Target, a KTSC domain-containing protein: MNPIDLVVTVCALLSPATCEEQHLVFNYAGSPTQCAMAAPPYIAQWVGDHPKWQAVRWRCEYPHPNDKA

Starting nanobody: QVQLQESGGGLVQPGGSLRLSCAASGFTFGIIKMSWVRQAPGEGREWVSSIRWSDGKAYYDDSVKGRFTIARDNVKNTLYLLMDSLKSDDTAVYYCTTTVPNPARGEYDPVWGQGTQVTVSS

Structure prediction before any mutation:
């Protein structure tokens, strides 16, 4: 398995222009395309714990060293 | 397409109770959570409560804790807000809202209901 970065753009529920990227990095056996199709359950874990935020979009990619900053 | 319709608002005396309903119709696969948001005349929107759809874990704004209860019915795809001990400050239009995933685009689409009026007057 190799690490994969599920990048989720989240925005404040009552201030939709206030957004940030959340990086959910984990070991995954599939490609970034397979990750993107299967992402919603992983996103749900984060969004469920952050009631004032909503997920707007996501992508999966292989991690880069500077993505961790 | 997912549509949300609120109902159950009305006029009530302080200390009274109401139950709001939000019926979700259309294809609701992949909904993560649903929320109640309210807006009083001339004011901004205020988050009231959210429920995680998978297991029913509930979250509340401090101003409504102990008085309001959020609940869901997975079979009917219906969200509820049980409001007790209502105060004049609770007067507002109450909206339910959610986001619906589009995995092919990697995006969530926001969905809002039309709102239901709650008026608490002495």
């Amino acid at each position: 398995m190799n690490p994969i970065d599920l990048v989720v753009t989240v925005c404040a529920l009552l201030s939709p222009a206030t957004c940030e990227e959340q990086h959910l990095v984990f070991n995954y056996a599939g490609s970034p395309t397979q990750c993107a199709m299967a992402a919603p359950p992983y996103i749900a874990q984060w969004v469920g714990d952050h009631p004032k935020w909503q997920a707007v979009r996501w992508r999966c990619e292989y991690p880069h060293p500077n993505d961790k900053a | 397409q997912v549509q949300l319709q609120e109902s159950g608002g009305g006029l009530v005396q302080p200390g009274g109770s109401l139950r709001l309903s939000c019926a979700a119709s259309g294809f609701t696969f992949g909904i993560i959570k649903m929320s109640w948001v309210r807006q009083a005349p001339g004011e901004g929107r205020e988050w009231v409560s959210s429920i995680r759809w998978s297991d029913g874990k509930a979250y509340y704004d401090d101003s409504v804790k102990g008085r309001f209860t959020i609940a869901r019915d997975n079979v009917k795809n219906t969200l509820y807000l049980l409001m007790d001990s209502l105060k004049s400050d609770d007067t507002a239009v109450y909206y339910c809202t959610t986001t619906v995933p589009n995995p092919a685009r990697g995006e969530y689409d926001p969905v809002w209901g039309q709102g239901t009026q709650v008026t608490v007057s002495s």

The site on the target comprised a helical stretch from Ala36 to Asp49, a turn around Pro51, a strand from Trp53 to Trp58, and a loop bearing Leu14. The binder's CDR1 and CDR2 met the helix and turn, while CDR3 paired with the strand through backbone hydrogen bonds. Residues are numbered sequentially along each chain.

All structures and binding outcomes here were computed, not measured. Each trial mutated the current lead, the best design up to that point.

## Trial 1: positions 50, 59, 107

Mutating Ser50 to Tyr, Tyr59 to Lys and Glu107 to Tyr gave a weaker predicted binder. Originally, Tyr59 hydrogen-bonded to the backbone of target Gly48, Ser50 grazed target Pro51, and Glu107 rested on target Arg57. The variant could not be placed reliably, so its contacts offered no explanation.

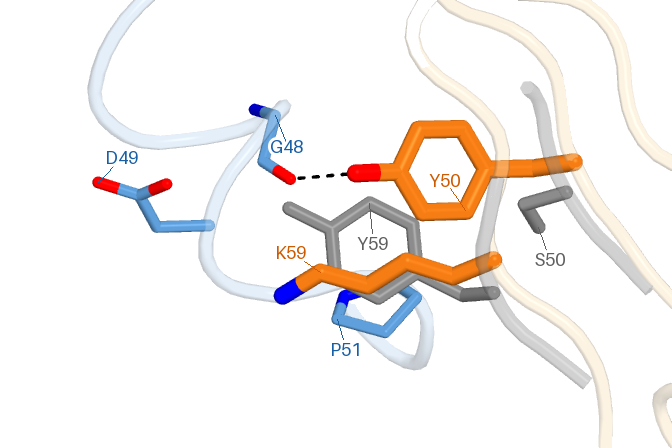
Tyr59 to Lys and Ser50 to Tyr near target Gly48, Asp49 and Pro51, with old side chains gray, new ones orange and target residues blue. In every panel, a dashed line is a polar contact in that particular model; the text follows the consensus of the predictions, so the two can differ.

## Trial 2: position 52

The Arg52 to Ser variant was predicted to preserve affinity. Arginine had lain against target Gly48 and formed a salt bridge with target Asp49, whereas serine only brushed the glycine. The bridge apparently added little, as is common when water competes for the charges.

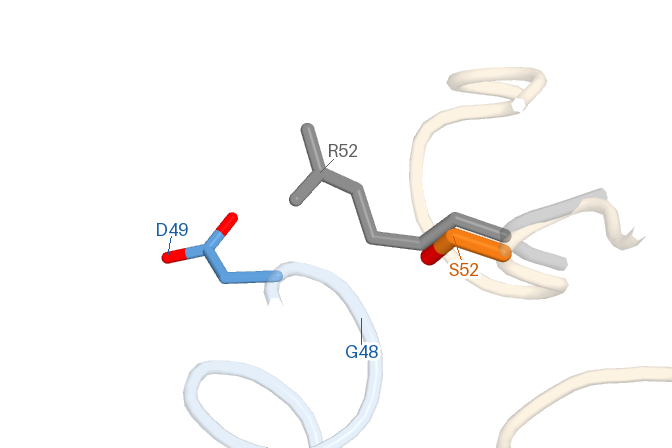
Arg52 to Ser beside target Gly48 and Asp49.

## Trial 3: positions 59, 106, 107

Tyr59 to Glu, Gly106 to Ala and Glu107 to Ala left modelled binding about the same. Glu59 kept contact with target Pro51 but lost target Gly48, Ala106 added packing against target Trp58, and Ala107 still met target Arg57. A loss and a gain may have cancelled.

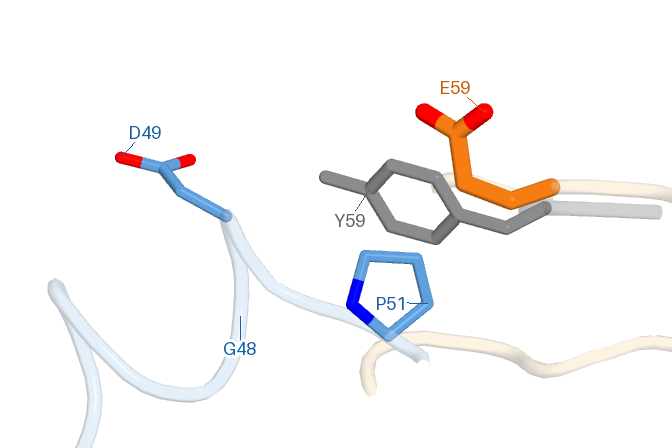
Tyr59 to Glu with target Gly48, Asp49 and Pro51.

## Trial 4: positions 32, 53, 107

With Ile32 to Val, Trp53 to Val and Glu107 to Arg, the nanobody was expected to bind much like the current lead, still the starting design. Val32 retained contact with target Ala44 and Val47, and binder position 53 had no stable contact either way. Arg107 only skimmed the target strand, suggesting that the glutamate's packing was dispensable.

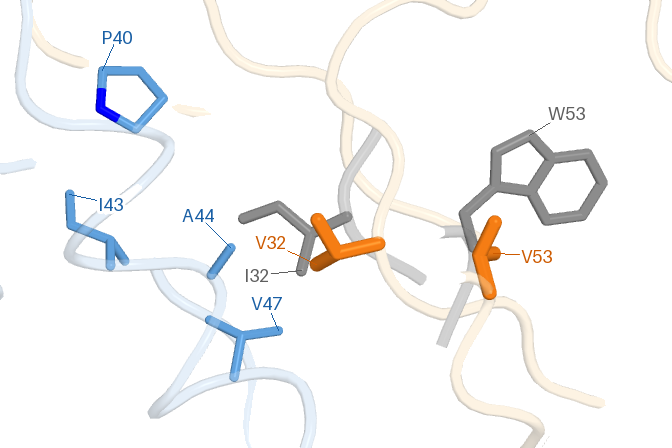
Binder Ile32 to Val and Trp53 to Val, with target Ala44 and Val47.

## Trial 5: position 106

The Gly106 to Lys variant was predicted to enhance affinity and became the current lead. Glycine had offered only a backbone hydrogen bond to target Trp58. Lysine kept it and also packed against target Ala36 and Trp58. No salt bridge appeared, so the benefit probably came from the hydrocarbon portion of its side chain.

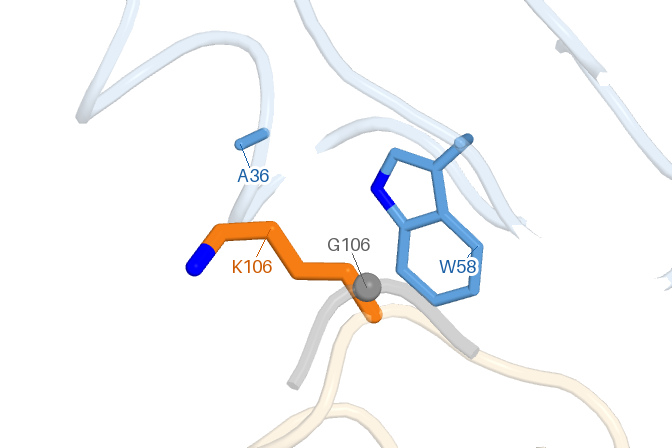
Gly106 to Lys beside target Ala36 and Trp58.

## Trial 6: positions 33, 99, 108

Lys33 to Phe, Thr99 to Tyr and Tyr108 to Ile made modelled binding far weaker. In the current lead, Lys33 hydrogen-bonded to the backbone of target Val47, His50, Pro51 and Trp53, Thr99 touched target Gln54, and Tyr108 lay between the target's helix and strand. No trustworthy pose emerged for the variant, although a phenylalanine side chain could not supply lysine's hydrogen bonds.

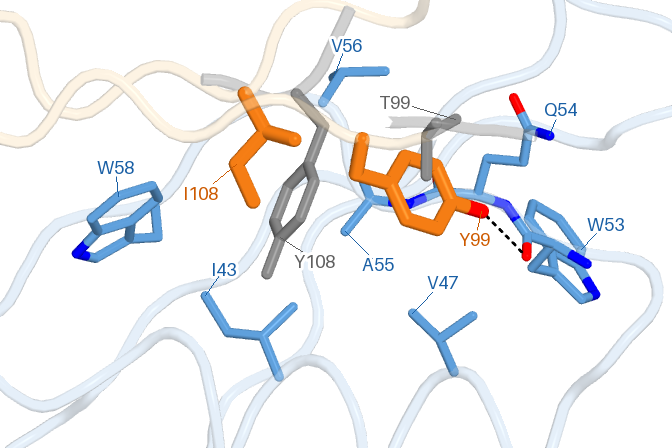
Tyr108 to Ile and Thr99 to Tyr, with target Ile43, Gln54, Val56 and Trp58.

## Trial 7: positions 33, 106, 108

Mutating Lys33 to Trp, Lys106 to Pro and Tyr108 to Phe produced a much weaker predicted binder. Trp33 traded the hydrogen bonds for contact with target Gly48, Pro106 lost target Ala36, and Phe108 stopped packing against target Val56. Other contacts went too, including binder Val37 on target Leu14. No single mutation could be blamed.

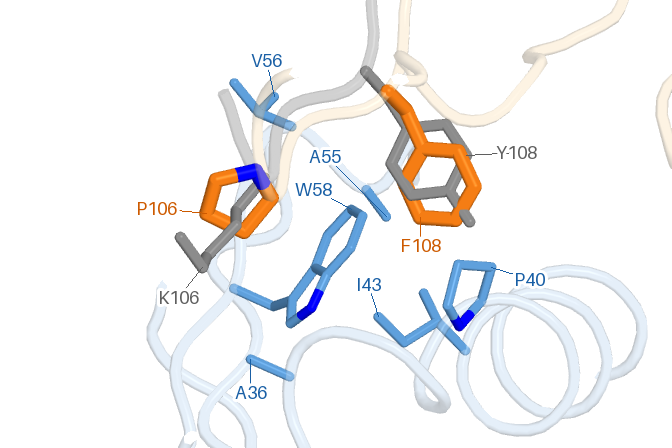
Tyr108 to Phe and Lys106 to Pro, with target Ala36, Ile43, Val56 and Trp58.

## Trial 8: position 108

The Tyr108 to Trp variant was predicted to lower affinity sharply. Tyrosine had nestled against target Ile43, Ala55, Val56 and Trp58. Tryptophan kept the backbone hydrogen bond and reached target Pro40, but lost packing with target Val56, while binder Glu107 left target Arg57. The larger ring probably disturbed the fit along the strand.

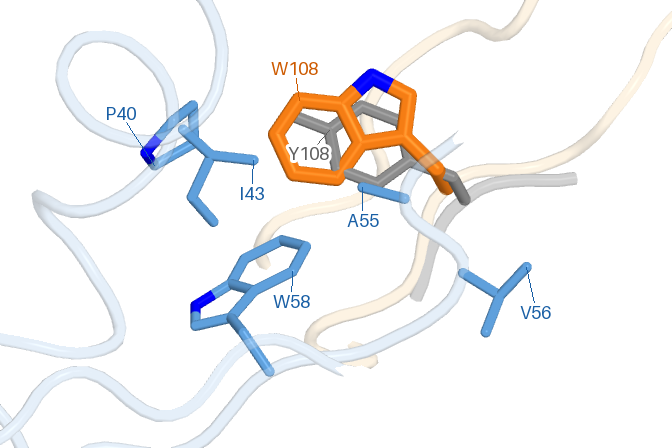
Tyr108 to Trp among target Pro40, Ile43, Ala55, Val56 and Trp58.

## Trial 9: position 103

Pro103 to Leu tightened modelled binding and joined Lys106 in the current lead. Proline had only grazed target Trp58, whereas leucine settled against both target Pro40 and Trp58. Its longer, branched side chain plausibly covered these nonpolar rings better. The gain came despite binder Lys33 losing its hydrogen bond to target Val47.

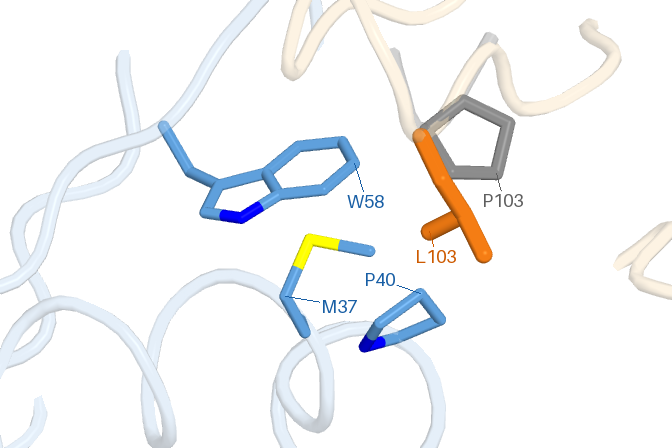
Pro103 to Leu near target Met37, Pro40 and Trp58.

## Trial 10: positions 32, 103, 106

With Ile32 to Val, Leu103 to Ala and Lys106 to Pro, the nanobody was expected to bind far more weakly. Val32 kept its contacts, but Ala103 fell short of the target and Pro106 lost target Ala36. Thinner packing around target Trp58 was a likely cause, and new hydrogen bonds from binder Lys33 and Ser50 did not compensate.

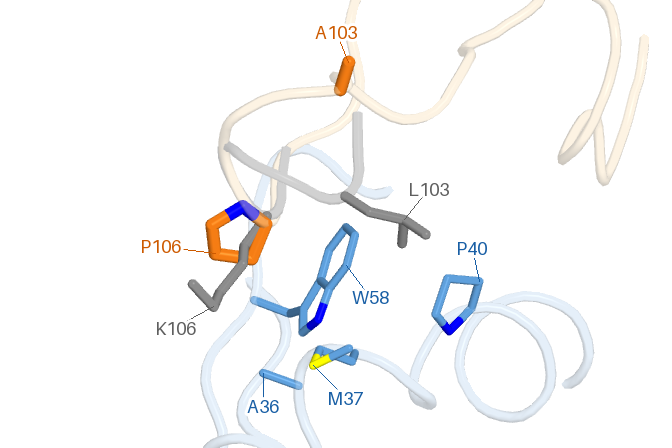
Lys106 to Pro and Leu103 to Ala, with target Ala36, Pro40 and Trp58.

## Trial 11: positions 33, 103, 106

The variant combining Lys33 to Trp, Leu103 to Phe and Lys106 to Met had much lower predicted affinity. Phe103 and Met106 kept their predecessors' contacts and both added target Met37. Trp33, however, lost the hydrogen bonds around the target's turn, and binder Trp47 came off target Pro51. This pointed to position 33 without isolating it.

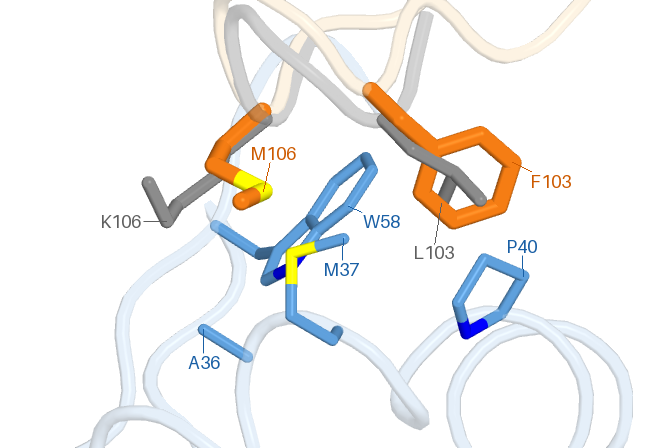
Lys106 to Met and Leu103 to Phe, with target Ala36, Met37, Pro40 and Trp58.

## Trial 12: positions 35, 59, 106

Ser35 to Val, Tyr59 to Met and Lys106 to Tyr left modelled binding essentially unchanged. Val35 stayed at the fringe, near target Leu13, and Tyr106 reproduced lysine's contacts, though binder Leu103 lost target Pro40. Met59 held target Pro51 without tyrosine's hydrogen bonds to target Gly48 and Asp49, which therefore seemed optional.

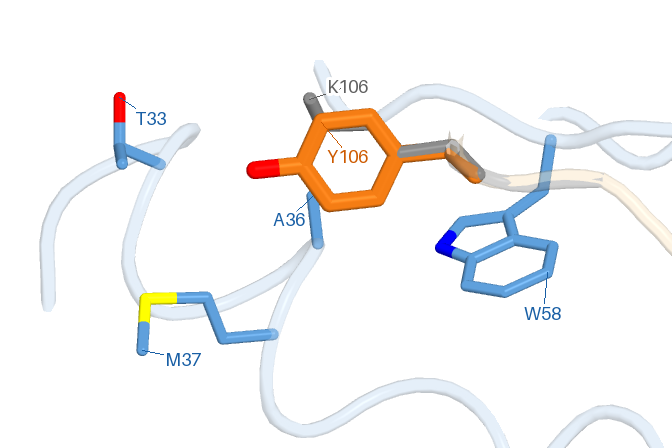
Lys106 to Tyr near target Thr33, Ala36, Met37 and Trp58.

## Trial 13: position 106

Mutating Lys106 to Leu gave a design predicted to bind like the current lead, so lysine stayed. Leucine made the same contacts with target Ala36 and Trp58, including the backbone hydrogen bond. That an uncharged residue served as well supported the idea that packing mattered here more than charge.

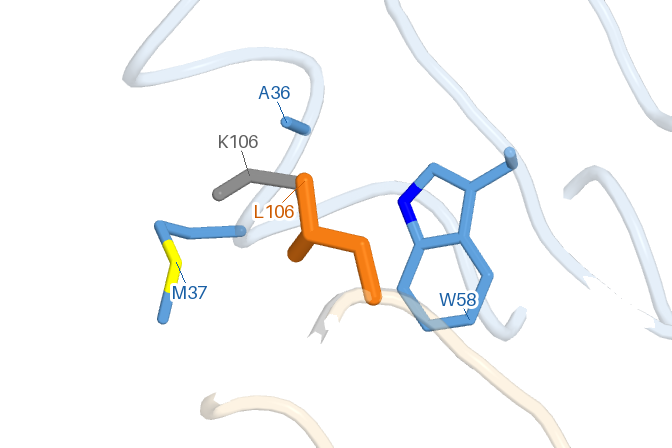
Lys106 to Leu beside target Ala36, Met37 and Trp58.

## Trial 14: positions 31, 100, 103

The variant with Ile31 to Ser, Val100 to Ile and Leu103 to Pro was predicted to preserve affinity. Pro103 exchanged target Pro40 and Trp58 for target Met37, binder Ile32 lost its contacts, and Ile100 made none. Meanwhile, binder Pro101 took over leucine's partners and Ser31 met target Pro41, perhaps offsetting the losses.

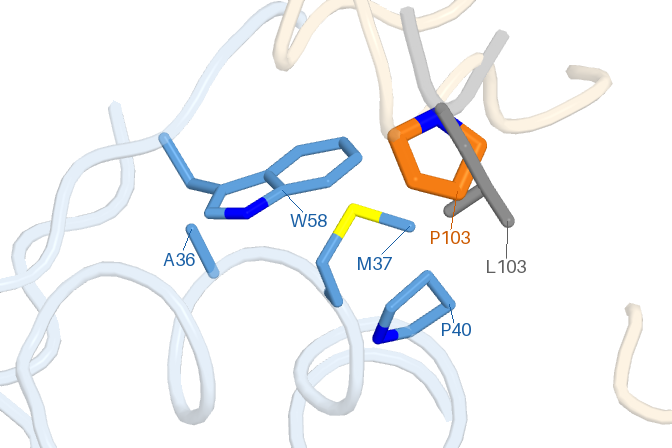
Leu103 to Pro near target Met37, Pro40 and Trp58.

## Trial 15: positions 31, 32, 59

Ile31 to Leu, Ile32 to Val and Tyr59 to His strengthened modelled binding, and all three entered the current lead. Leu31 reached target Pro40 and Pro41, a nonpolar patch that isoleucine had missed. Val32 disengaged, and His59 kept only target Pro51.

Elsewhere, binder Lys33 and Arg52 gained hydrogen bonds to the backbone of target Val47 and Gln45, respectively, and binder Lys57 formed a salt bridge with target Asp49. The loops may have resettled along the helix, but the credit belonged to the combination.

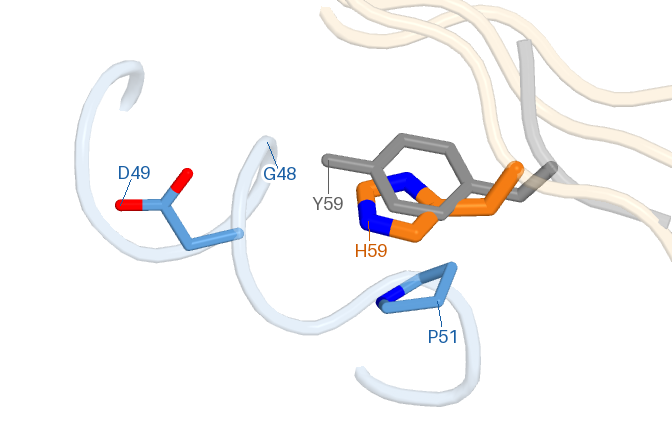
Tyr59 to His with target Gly48, Asp49 and Pro51.

## Trial 16: position 108

Mutating Tyr108 to Asn yielded a far weaker predicted binder. Asparagine stayed on the strand and added a hydrogen bond to the backbone of target Ala55, but lost target Ile43 and Trp58. Binder Leu31 also left the target's prolines. A small polar group apparently could not replace the ring's broad packing.

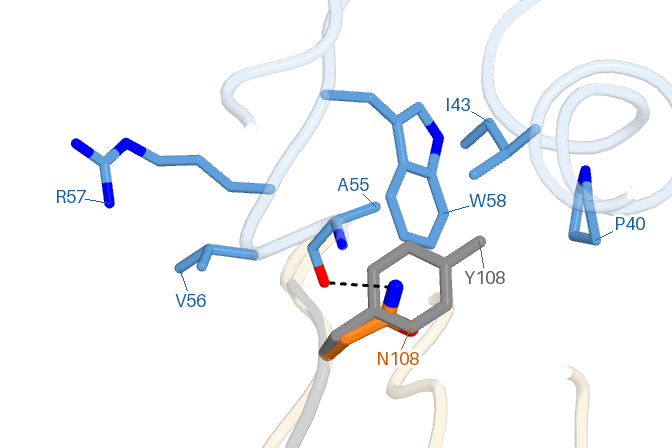
Tyr108 to Asn among target Ile43, Ala55, Val56 and Trp58.

## Trial 17: position 102

The Asn102 to Ile variant had about the same predicted affinity and was not kept. Both residues merely brushed target Trp58, so the added hydrophobic surface presumably had little to bury itself against.

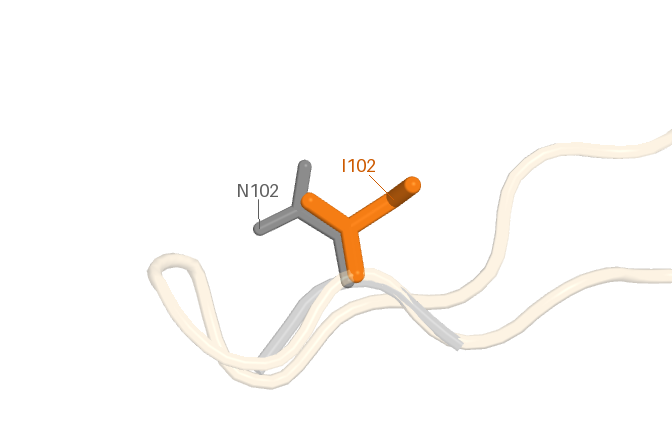
Asn102 to Ile, with no target residue near enough to draw.

## Trial 18: position 108

Tyr108 to Ile greatly weakened modelled binding. Isoleucine touched the same target residues and kept the backbone hydrogen bond, although binder Thr99 lost target Gln54 and binder Pro101 lost target Pro40. These changes hardly explained so large a drop. A branched side chain may have filled the space less closely than a flat ring.

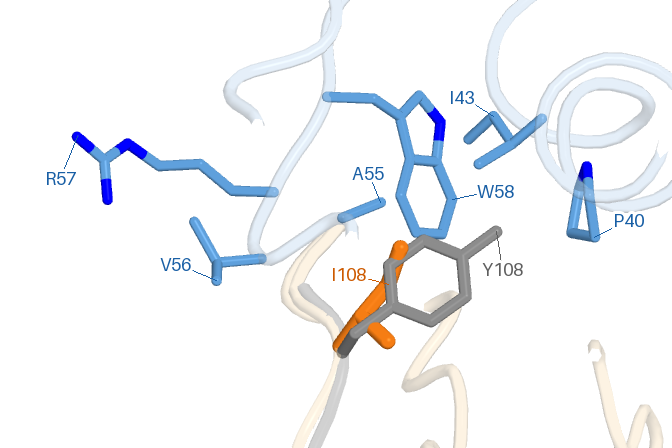
Tyr108 to Ile among target Ile43, Ala55, Val56 and Trp58.

## The resulting design and its lessons

The best design came from trial 15 and was predicted to bind far better than the start. It carried Ile31 to Leu, Ile32 to Val, Tyr59 to His, Pro103 to Leu and Gly106 to Lys.

Final sequence: QVQLQESGGGLVQPGGSLRLSCAASGFTFGLVKMSWVRQAPGEGREWVSSIRWSDGKAHYDDSVKGRFTIARDNVKNTLYLLMDSLKSDDTAVYYCTTTVPNLARKEYDPVWGQGTQVTVSS

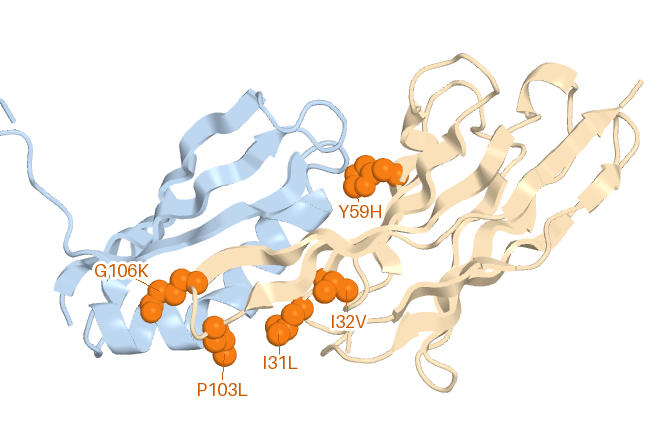
The final complex, with the target pale blue, the binder pale orange and mutated side chains as orange spheres.

The predictions favored a CDR3 that paired its backbone with target Val56 and Trp58 and covered the neighboring nonpolar surface. On the binder, that meant tyrosine at 108, leucine at 103, and a side chain at 106 able to reach target Ala36, such as lysine or leucine. They also favored keeping Lys33 to donate hydrogen bonds around the target's turn, and adopting Leu31, Val32 and His59 as a set. Binder positions 52, 102 and 107 tolerated some change.

The predictions argued against tryptophan, asparagine or isoleucine at binder position 108. Every variant with an aromatic residue at 33 or proline at 106 also fared much worse, so these looked best avoided, although they were tested only alongside other mutations.